A binder for this site faces a mixed surface. The patch is largely helical and rich in methionine, whose flexible, greasy side chains reward close nonpolar packing. Scattered among the methionines are lysines and glutamates, whose charges are costly to bury unless something answers them. A good binder must therefore supply grease and charge together, each in its proper place.

The target is a DUF2769 domain-containing protein from Methanovulcanius yangii, and the sequence used here may be only one domain of it. The binder is a nanobody, a single antibody domain that makes its contacts mostly through three loops, CDR1, CDR2 and CDR3. Every structure and every outcome described below is computed by a structure prediction model; none has been measured at the bench.

Target sequence: MEKFLEMQKKMEEMSPEEKSEMIAKLRGMCICPQCASYTECMKEKDELIYCATGQSECLVRMKECICDECPVKPMMGLINTSYCMQGSEKELRGL

Starting nanobody: DVQLVESGGGLVQPGGSLRLSCAYSGSILRILLMDWYRQAPGKERELVAGIPMVITRYADSTNYADSVKGRFTISRDSAKNTVYLQMNSLKPEDTAVYYCNAFVSRDIDFFNYWGQGTQVTVSS

A model of the two together, with the target as the first chain:
Amino acid sequence: MEKFLEMQKKMEEMSPEEKSEMIAKLRGMCICPQCASYTECMKEKDELIYCATGQSECLVRMKECICDECPVKPMMGLINTSYCMQGSEKELRGL
Amino acid sequence: DVQLVESGGGLVQPGGSLRLSCAYSGSILRILLMDWYRQAPGKERELVAGIPMVITRYADSTNYADSVKGRFTISRDSAKNTVYLQMNSLKPEDTAVYYCNAFVSRDIDFFNYWGQGTQVTVSS
Repeated sequence: MEKFLEMQKKMEEMSPEEKSEMIAKLRGMCICPQCASYTECMKEKDELIYCATGQSECLVRMKECICDECPVKPMMGLINTSYCMQGSEKELRGL
Repeated sequence: DVQLVESGGGLVQPGGSLRLSCAYSGSILRILLMDWYRQAPGKERELVAGIPMVITRYADSTNYADSVKGRFTISRDSAKNTVYLQMNSLKPEDTAVYYCNAFVSRDIDFFNYWGQGTQVTVSS
């Protein structure tokens, strides 16, 4: 089974407490605040891990994309980019 | 497996400073994130600060609990396999046992490893 799909199945089986802990770890690993595309609007709203949460609520004007350098990407088996503009991995895969 | 050894705790007056150290060893290449947690008597354990361990040019993406922002600083010295928590402007409410935590990946499984804890007491 492809790594992302295995991870999604594993997360679906987690309790709410386990999911909350995993989300906290993913947020701790997130490098989006270091991206030139990350705006003050995103910072004020405390937006992180767009790969899991989906498109930003803020106006996105892409200046660069650093998703390929993000440790969350290999950890979760992610294959897409520009999640802050495009949506989550799950959404981009049509899941 | 990962082993963690905390040190640097103690008794300090309000407004004082301490630096906690967490020496890590073992399967350290699989460590994704190093965190400091604390637990005060009668309270739940809470996240204090975290630092990603995967080496990228963005490895400085540290995070902090609101209650410690501007007073505490997490850092690492990879040459010494050590993570630090510099605690300044200490308050009585910072009194707790401080724990180092390593979040480790093994394929699709994830594990948390904990140190023994080090006591920090802030009292006049």

Residues are numbered sequentially along each chain as shown. In the starting model, CDR1 and CDR3 cover the target's methionines M7, M22, M29 and M75, while binder D35 and D109 form salt bridges with target K25 and K10. CDR2 reaches target I31, Q34, I66, E69 and P71. Each mutant below is compared with the running best, which at first is this starting nanobody.

The first mutant carries L33A, in CDR1. Against the target, the L33A form is predicted to perform far worse than the running best. L33 packs on target K25, G28 and M29; with alanine, the model finds no arrangement it can trust. Alanine is much smaller, so the likely loss is nonpolar contact. L33 stays.

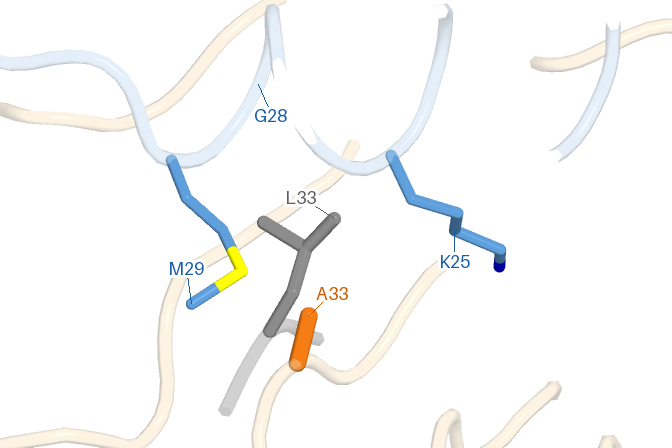
Close-up of L33A, with the old side chain in gray, the new one in orange and target residues K25, G28 and M29 in blue. In every panel, a dashed line is a polar contact in that particular model; the text follows the consensus of the predictions, so the two can differ.

N112I, near the end of CDR3, was evaluated next for its effect on binding to the target, and the computed call is favorable. N112 hydrogen-bonds to target K25. I112 gives up that bond and packs on target E21 and K25 instead, while the backbone of binder D60 gains a hydrogen bond to target Q34. Isoleucine probably gains by packing against the nonpolar stretches of these long side chains. N112I is carried forward, and the running best now includes it.

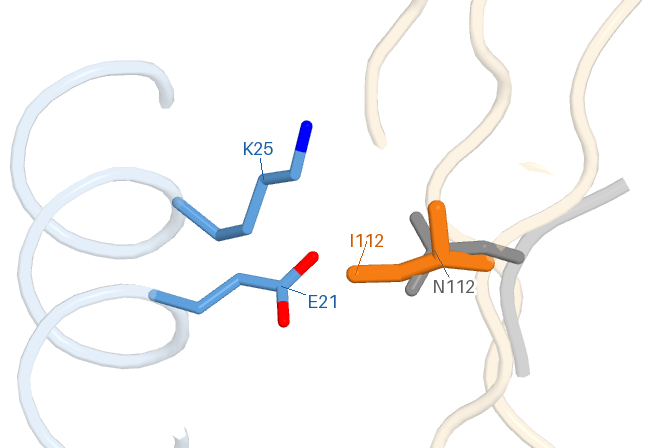
Close-up of N112I beside target residues E21 and K25.

Consider P52Q + T56R + I108Q, two substitutions in CDR2 and one in CDR3. Relative to the running best, the predicted affinity of this binder for the target is greatly lowered. P52 makes only slight contact with target G28, and T56 only slight contact with E69 and P71, whereas I108 packs on E6 and M7. The mutant yields no dependable pose. Replacing greasy I108 with polar glutamine is a plausible cause, but the three changes were made together and cannot be separated. None is kept.

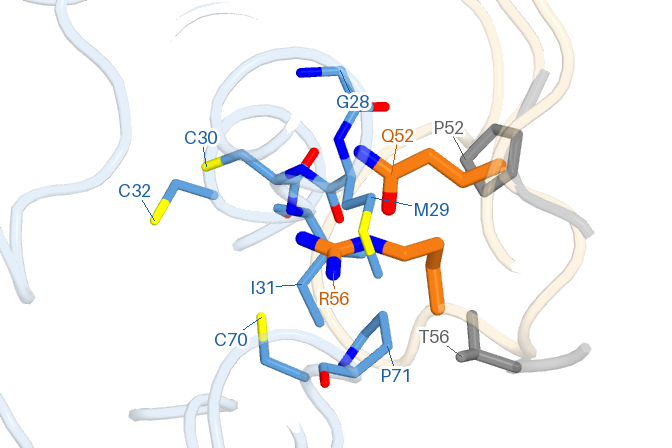
Close-up of P52Q and T56R, with the mutant laid onto the earlier design's pose, near target residues G28, M29, C30, I31, C32, C70 and P71.

Record — substitution D109G, in CDR3; predicted standing against the running best: underperforms it by a wide margin. D109 forms a salt bridge with target K10. Glycine has no side chain with which to replace it, and the model no longer places the binder with confidence. The inference is that K10 needs its negative partner. D109 is retained.

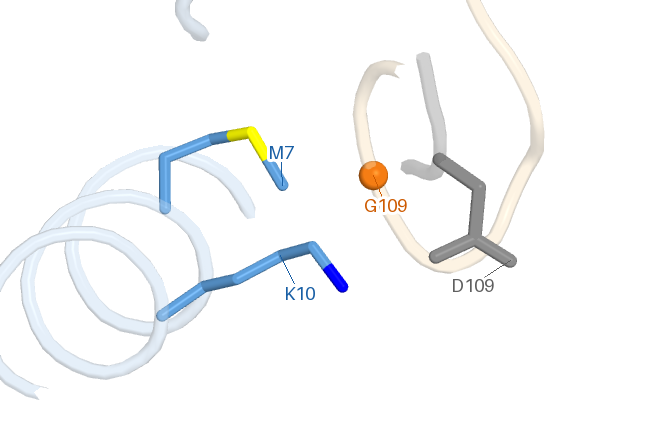
Close-up of D109G beside target residues M7 and K10.

The next mutant carries D35I, in CDR1. Against the target, the D35I form is predicted to perform far worse than the running best. D35 forms a salt bridge with target K25; I35 still packs on K25 but cannot pair with its charge. Elsewhere, binder I108 gains contact with target K10 and I112 loses contact with E21. An unanswered lysine charge is the simplest explanation. D35 remains.

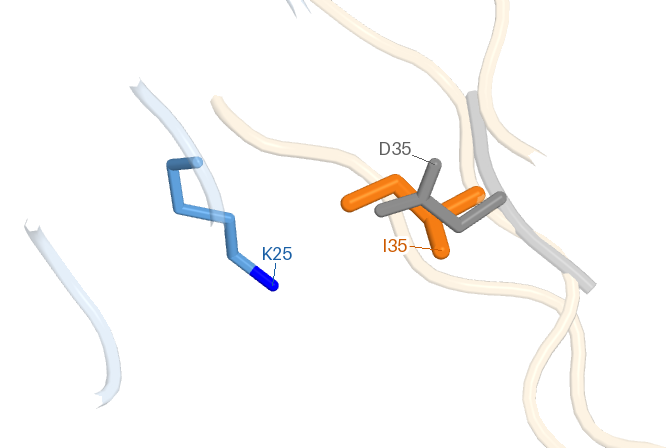
Close-up of D35I beside target residue K25.

Y58N, in CDR2, was evaluated for its effect on binding to the target, and the computed call is unfavorable. Y58 spreads over target I31, Q34, I66 and E69, while N58 keeps only a faint contact with Q34. New contacts from binder R57 to target E69 and from I108 to K10 do not make up the difference. Asparagine is probably too small and too polar to cover this patch. Y58 is kept.

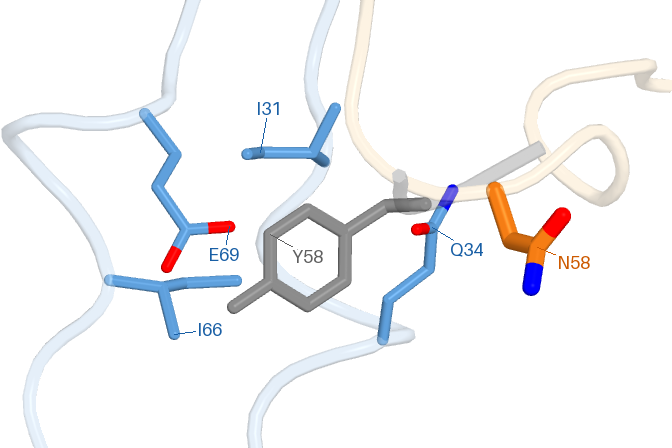
Close-up of Y58N beside target residues I31, Q34, I66 and E69.

Consider R57K, also in CDR2. Relative to the running best, the predicted affinity of this binder for the target is neither raised nor lowered to any clear extent. R57 forms a salt bridge with target E69; K57 packs on the same glutamate without a salt bridge in the model. Lysine preserves the positive charge, which may be why little changes. The running best keeps R57.

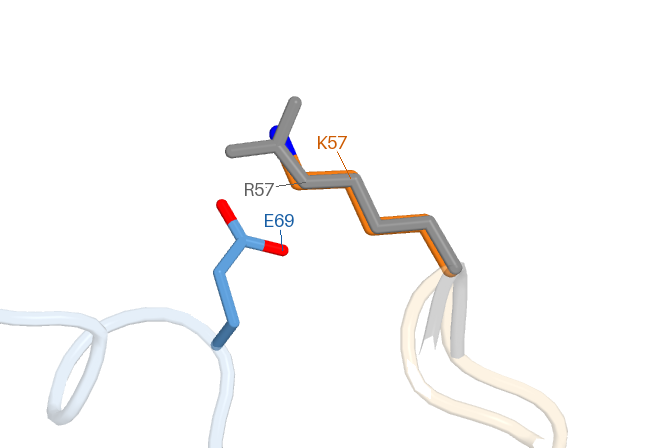
Close-up of R57K beside target residue E69.

Record — substitution L33Y, in CDR1; predicted standing against the running best: underperforms it by a wide margin. The leucine's packing on target K25, G28 and M29 gives way to a model with no reliable pose. Tyrosine is bulkier and carries a polar hydroxyl, so it probably does not fit where leucine does. Since the smaller alanine also fared badly, this position appears sensitive to size in both directions. L33 stays.

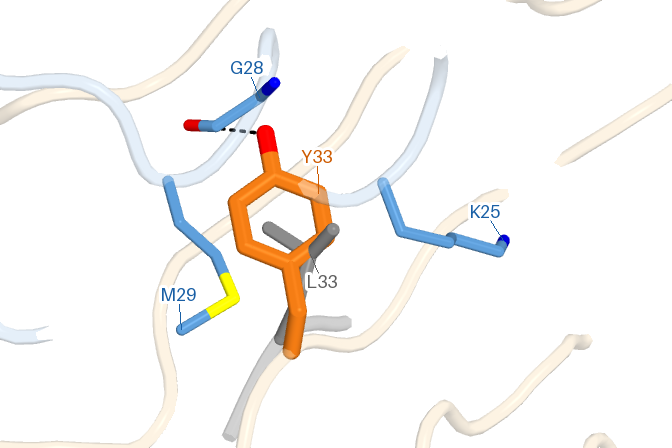
Close-up of L33Y beside target residues K25, G28 and M29.

The next mutant combines Y58F + F110A + I112V. Against the target, this form is predicted to perform far worse than the running best. Y58 packs on target I31, Q34, I66 and E69, F110 on M7, M22 and M75, and I112 on E21 and K25; the triple mutant gives no trustworthy pose to compare. Two of the changes shorten nonpolar side chains, which may weaken packing, but this result alone cannot assign the blame. All three are dropped.

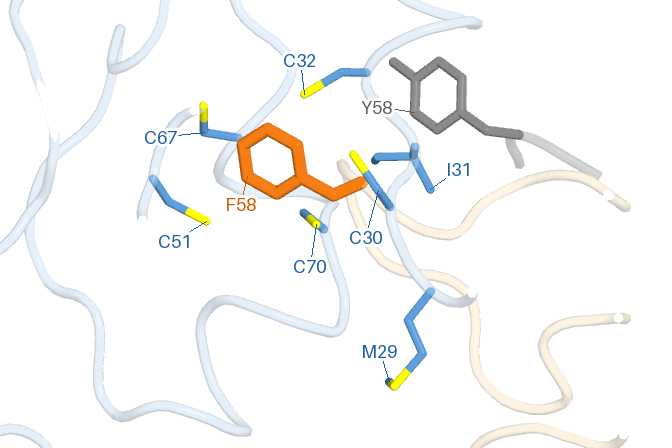
Close-up of Y58F from this triple mutant, laid onto the earlier design's pose, near target residues M29, C30, I31, C32, C51, C67 and C70.

D35S, in CDR1, was evaluated for its effect on binding to the target, and the computed call is unfavorable. The salt bridge between D35 and target K25 disappears, and S35 keeps only marginal contact with that lysine. Serine is polar but uncharged, so it probably cannot stand in for aspartate. The predicted loss is smaller than with isoleucine. D35 remains.

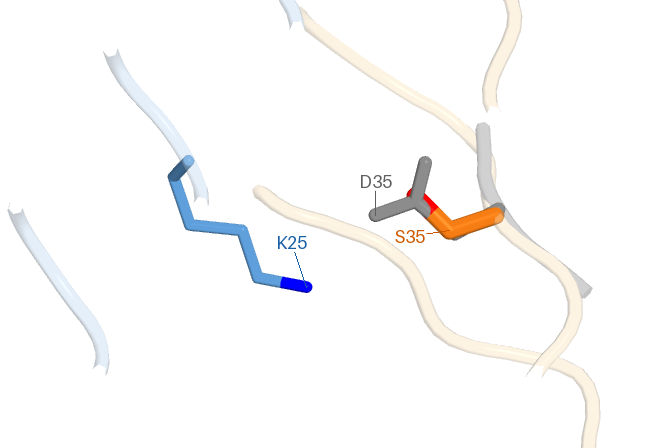
Close-up of D35S beside target residue K25.

Consider Y58L, in CDR2. Relative to the running best, the predicted affinity of this binder for the target is lowered. L58 still packs on target I31 but loses Q34, I66 and E69. The side chain of binder N63 gains a hydrogen bond to the backbone of target G28, without rescuing the prediction. Leucine is nonpolar but lacks the broad, flat ring of tyrosine, which likely limits its reach. Y58 is kept.

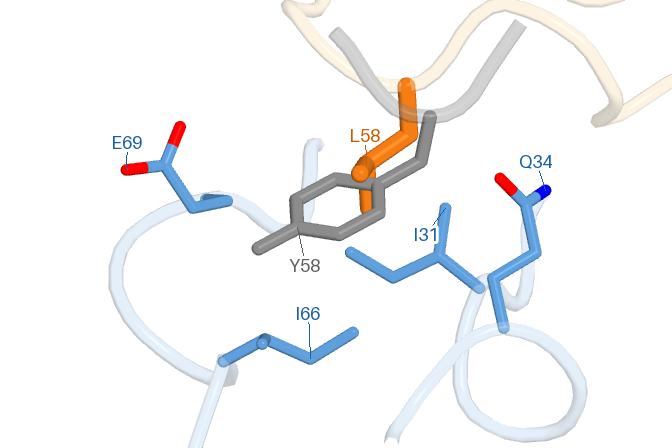
Close-up of Y58L beside target residues I31, Q34, I66 and E69.

Record — substitution L32W, in CDR1; predicted standing against the running best: matches it, near enough. Both L32 and W32 pack on target M29 and M75. Tryptophan is far larger, yet it reaches no additional target residue, which may be why the extra bulk brings no clear benefit. The running best retains L32.

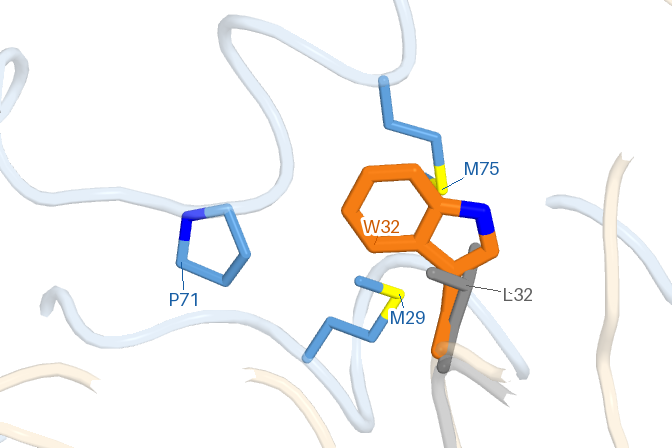
Close-up of L32W beside target residues M29, P71 and M75.

The next mutant carries Y58K, in CDR2. Against the target, the Y58K form is predicted to perform worse than the running best. The tyrosine's contacts with target I31, Q34, I66 and E69 shrink to a faint touch on Q34. Although E69 is an acid, K58 is not seen to engage it; a flexible charged chain is probably a poor substitute for an aromatic ring here. Y58 stays.

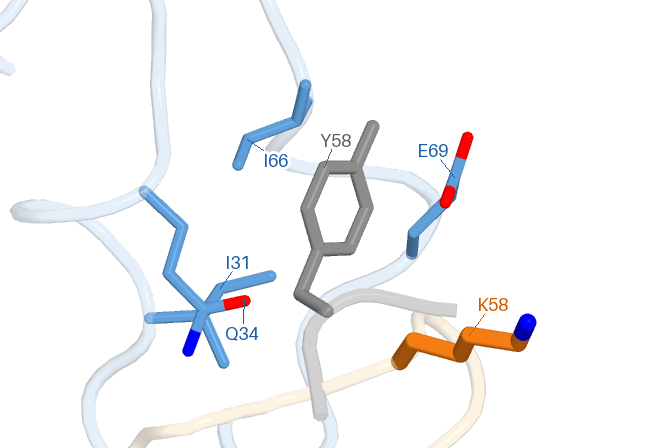
Close-up of Y58K beside target residues I31, Q34, I66 and E69.

Y58F, now by itself, was evaluated for its effect on binding to the target, and the computed call is neutral. F58 packs on the same target residues as Y58: I31, Q34, I66 and E69. Binder R57 also packs on E69, and I108 on K10. Phenylalanine is tyrosine without the hydroxyl, so the ring seems to do most of the work. The result also makes Y58F an unlikely culprit in the earlier triple mutant. Y58 is retained.

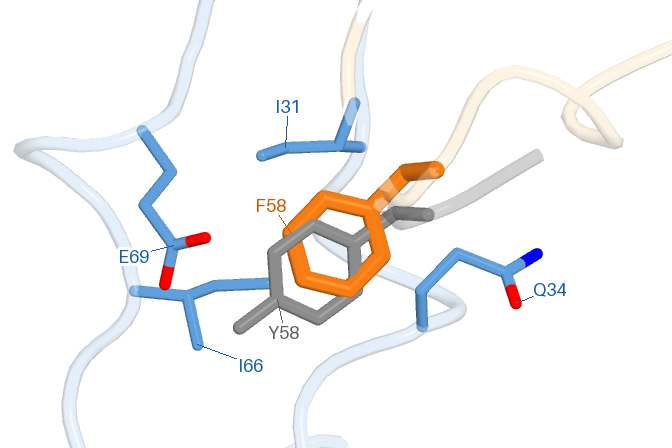
Close-up of the single substitution Y58F beside target residues I31, Q34, I66 and E69.

Consider D35Y + R57H + D107Y, which touches all three CDRs. Relative to the running best, the predicted affinity of this binder for the target is greatly lowered. D35 and R57 form salt bridges with target K25 and E69, and D107 lies at the edge of contact with K3. The mutant has no dependable pose. Losing the acid at position 35 is a reasonable suspect, given the two single substitutions there, but the combination does not prove it. None is kept.

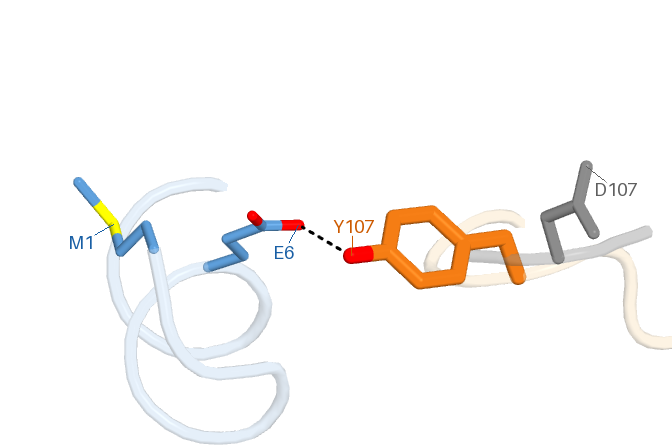
Close-up of D107Y beside target residues M1 and E6.

Record — substitution L32N, in CDR1; predicted standing against the running best: outperforms it. N32 packs on target M29 and M75, just as L32 does. Binder S105 gains contact with M75, while V54 loses its contact with P71. Exchanging a greasy side chain for a polar one beside methionines would not obviously help, and these contacts do not explain why it does. L32N joins N112I in the running best.

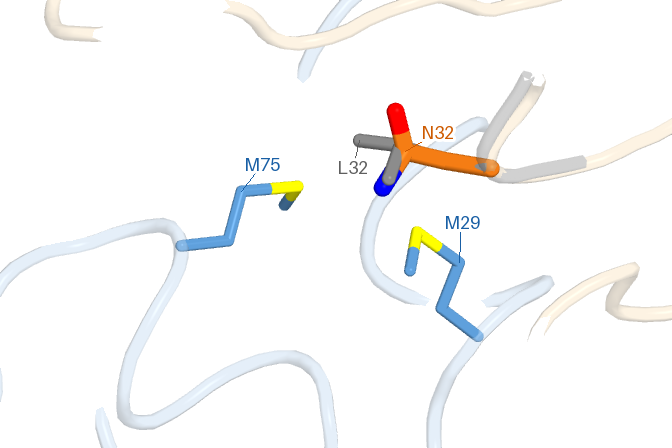
Close-up of L32N beside target residues M29 and M75.

The next mutant combines P52L + R57K in CDR2 with V104A in CDR3. Against the target, this form is predicted to perform better than the running best. L52 packs on target M29 and P71, where P52 makes only slight contact with G28. K57 packs on E69 in place of the arginine's salt bridge, and position 104 has no steady target contact before or after. Binder V54 regains P71 and I108 gains K3, while S105 loses M75. The added nonpolar contact from L52 is an attractive explanation, but P52L was not tested alone. All three substitutions are carried forward.

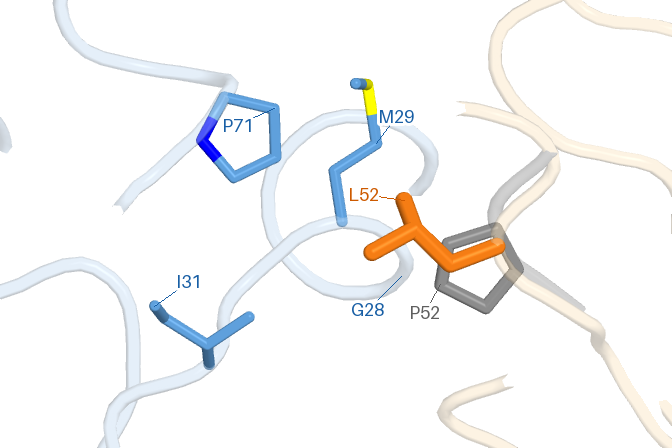
Close-up of P52L beside target residues G28, M29, I31 and P71.

F110S, in CDR3, was evaluated for its effect on binding to the target, and the computed call is strongly unfavorable. F110 packs on target M7, M22 and M75. S110 keeps M7 and M75, loses M22, and gains hydrogen bonds to K3 and to the backbone of M75. Nearby, binder R30 gains P74 and M75; N32 exchanges M29 for P71; and L52 and V54 both lose P71. Small, polar serine probably cannot replace the nonpolar bulk of phenylalanine, even with new hydrogen bonds. F110 stays.

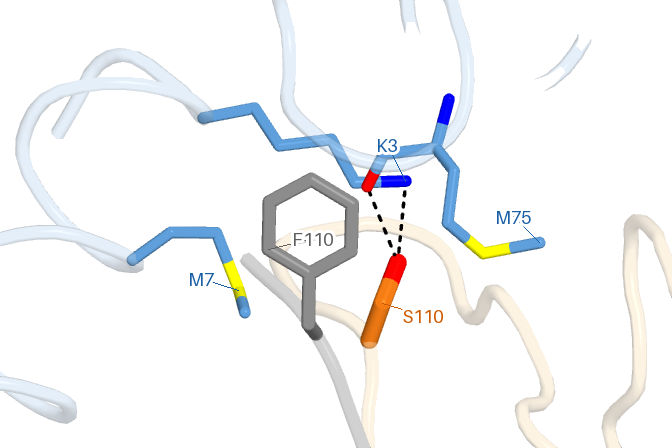
Close-up of F110S, with the old binder laid onto the new pose, beside target residues K3, M7 and M75.

Consider F103W, in CDR3. Relative to the running best, the predicted affinity of this binder for the target is greatly lowered. F103 packs on target M22, K25, M29 and M75; with tryptophan, the model offers no confident pose. Both side chains are aromatic, so the larger size of tryptophan is the likelier difficulty. F103 is retained.

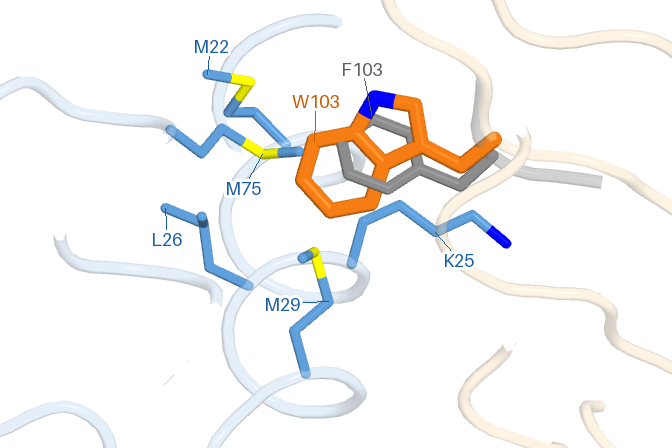
Close-up of F103W beside target residues M22, K25, L26, M29 and M75.

The overall best is therefore the mutant that carries L32N, P52L, R57K, V104A and N112I together, and it is predicted to bind far better than the starting nanobody.

Final nanobody: DVQLVESGGGLVQPGGSLRLSCAYSGSILRINLMDWYRQAPGKERELVAGILMVITKYADSTNYADSVKGRFTISRDSAKNTVYLQMNSLKPEDTAVYYCNAFASRDIDFFIYWGQGTQVTVSS

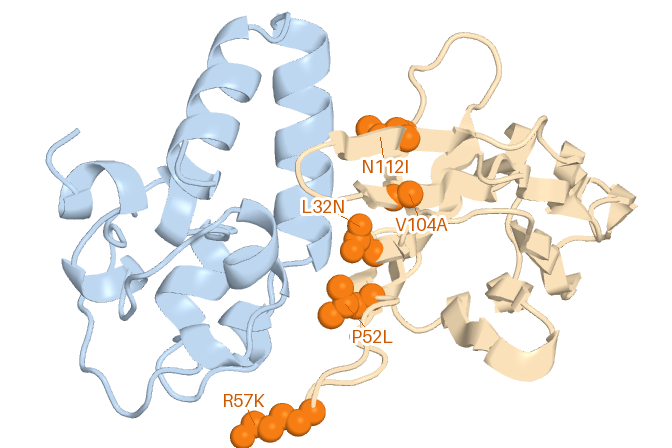
The whole final complex, with the target in pale blue, the binder in pale orange and the side chains that differ from the start shown as orange spheres.

What this target wants, so far as the predictions show, is a greasy core with charges set precisely around it. For the core they favor leucine at binder position 33, where both alanine and tyrosine fail, and phenylalanine at 103 and 110, where tryptophan and serine respectively fail. At 58 they favor an aromatic ring: tyrosine and phenylalanine are nearly equivalent, while asparagine, leucine and lysine all do worse. Isoleucine at 112 is preferred to asparagine. Isoleucine at 108 packs on target K3, E6 and M7 and looks worth keeping, though glutamine was tried there only in company with other changes.

Among the charges, the predictions favor aspartate at 35, facing target K25, and at 109, facing K10; no replacement tried at either position holds up. At 57, arginine and lysine serve about equally well opposite E69 when compared directly. Position 32 is more forgiving, with tryptophan neutral and asparagine better for reasons the contacts leave open. Leucine at 52 is promising but unproven by itself. The changes to avoid are those that strip an acid from its lysine, trim or polarize the side chains packed among the methionines, or force extra bulk into positions 33 and 103.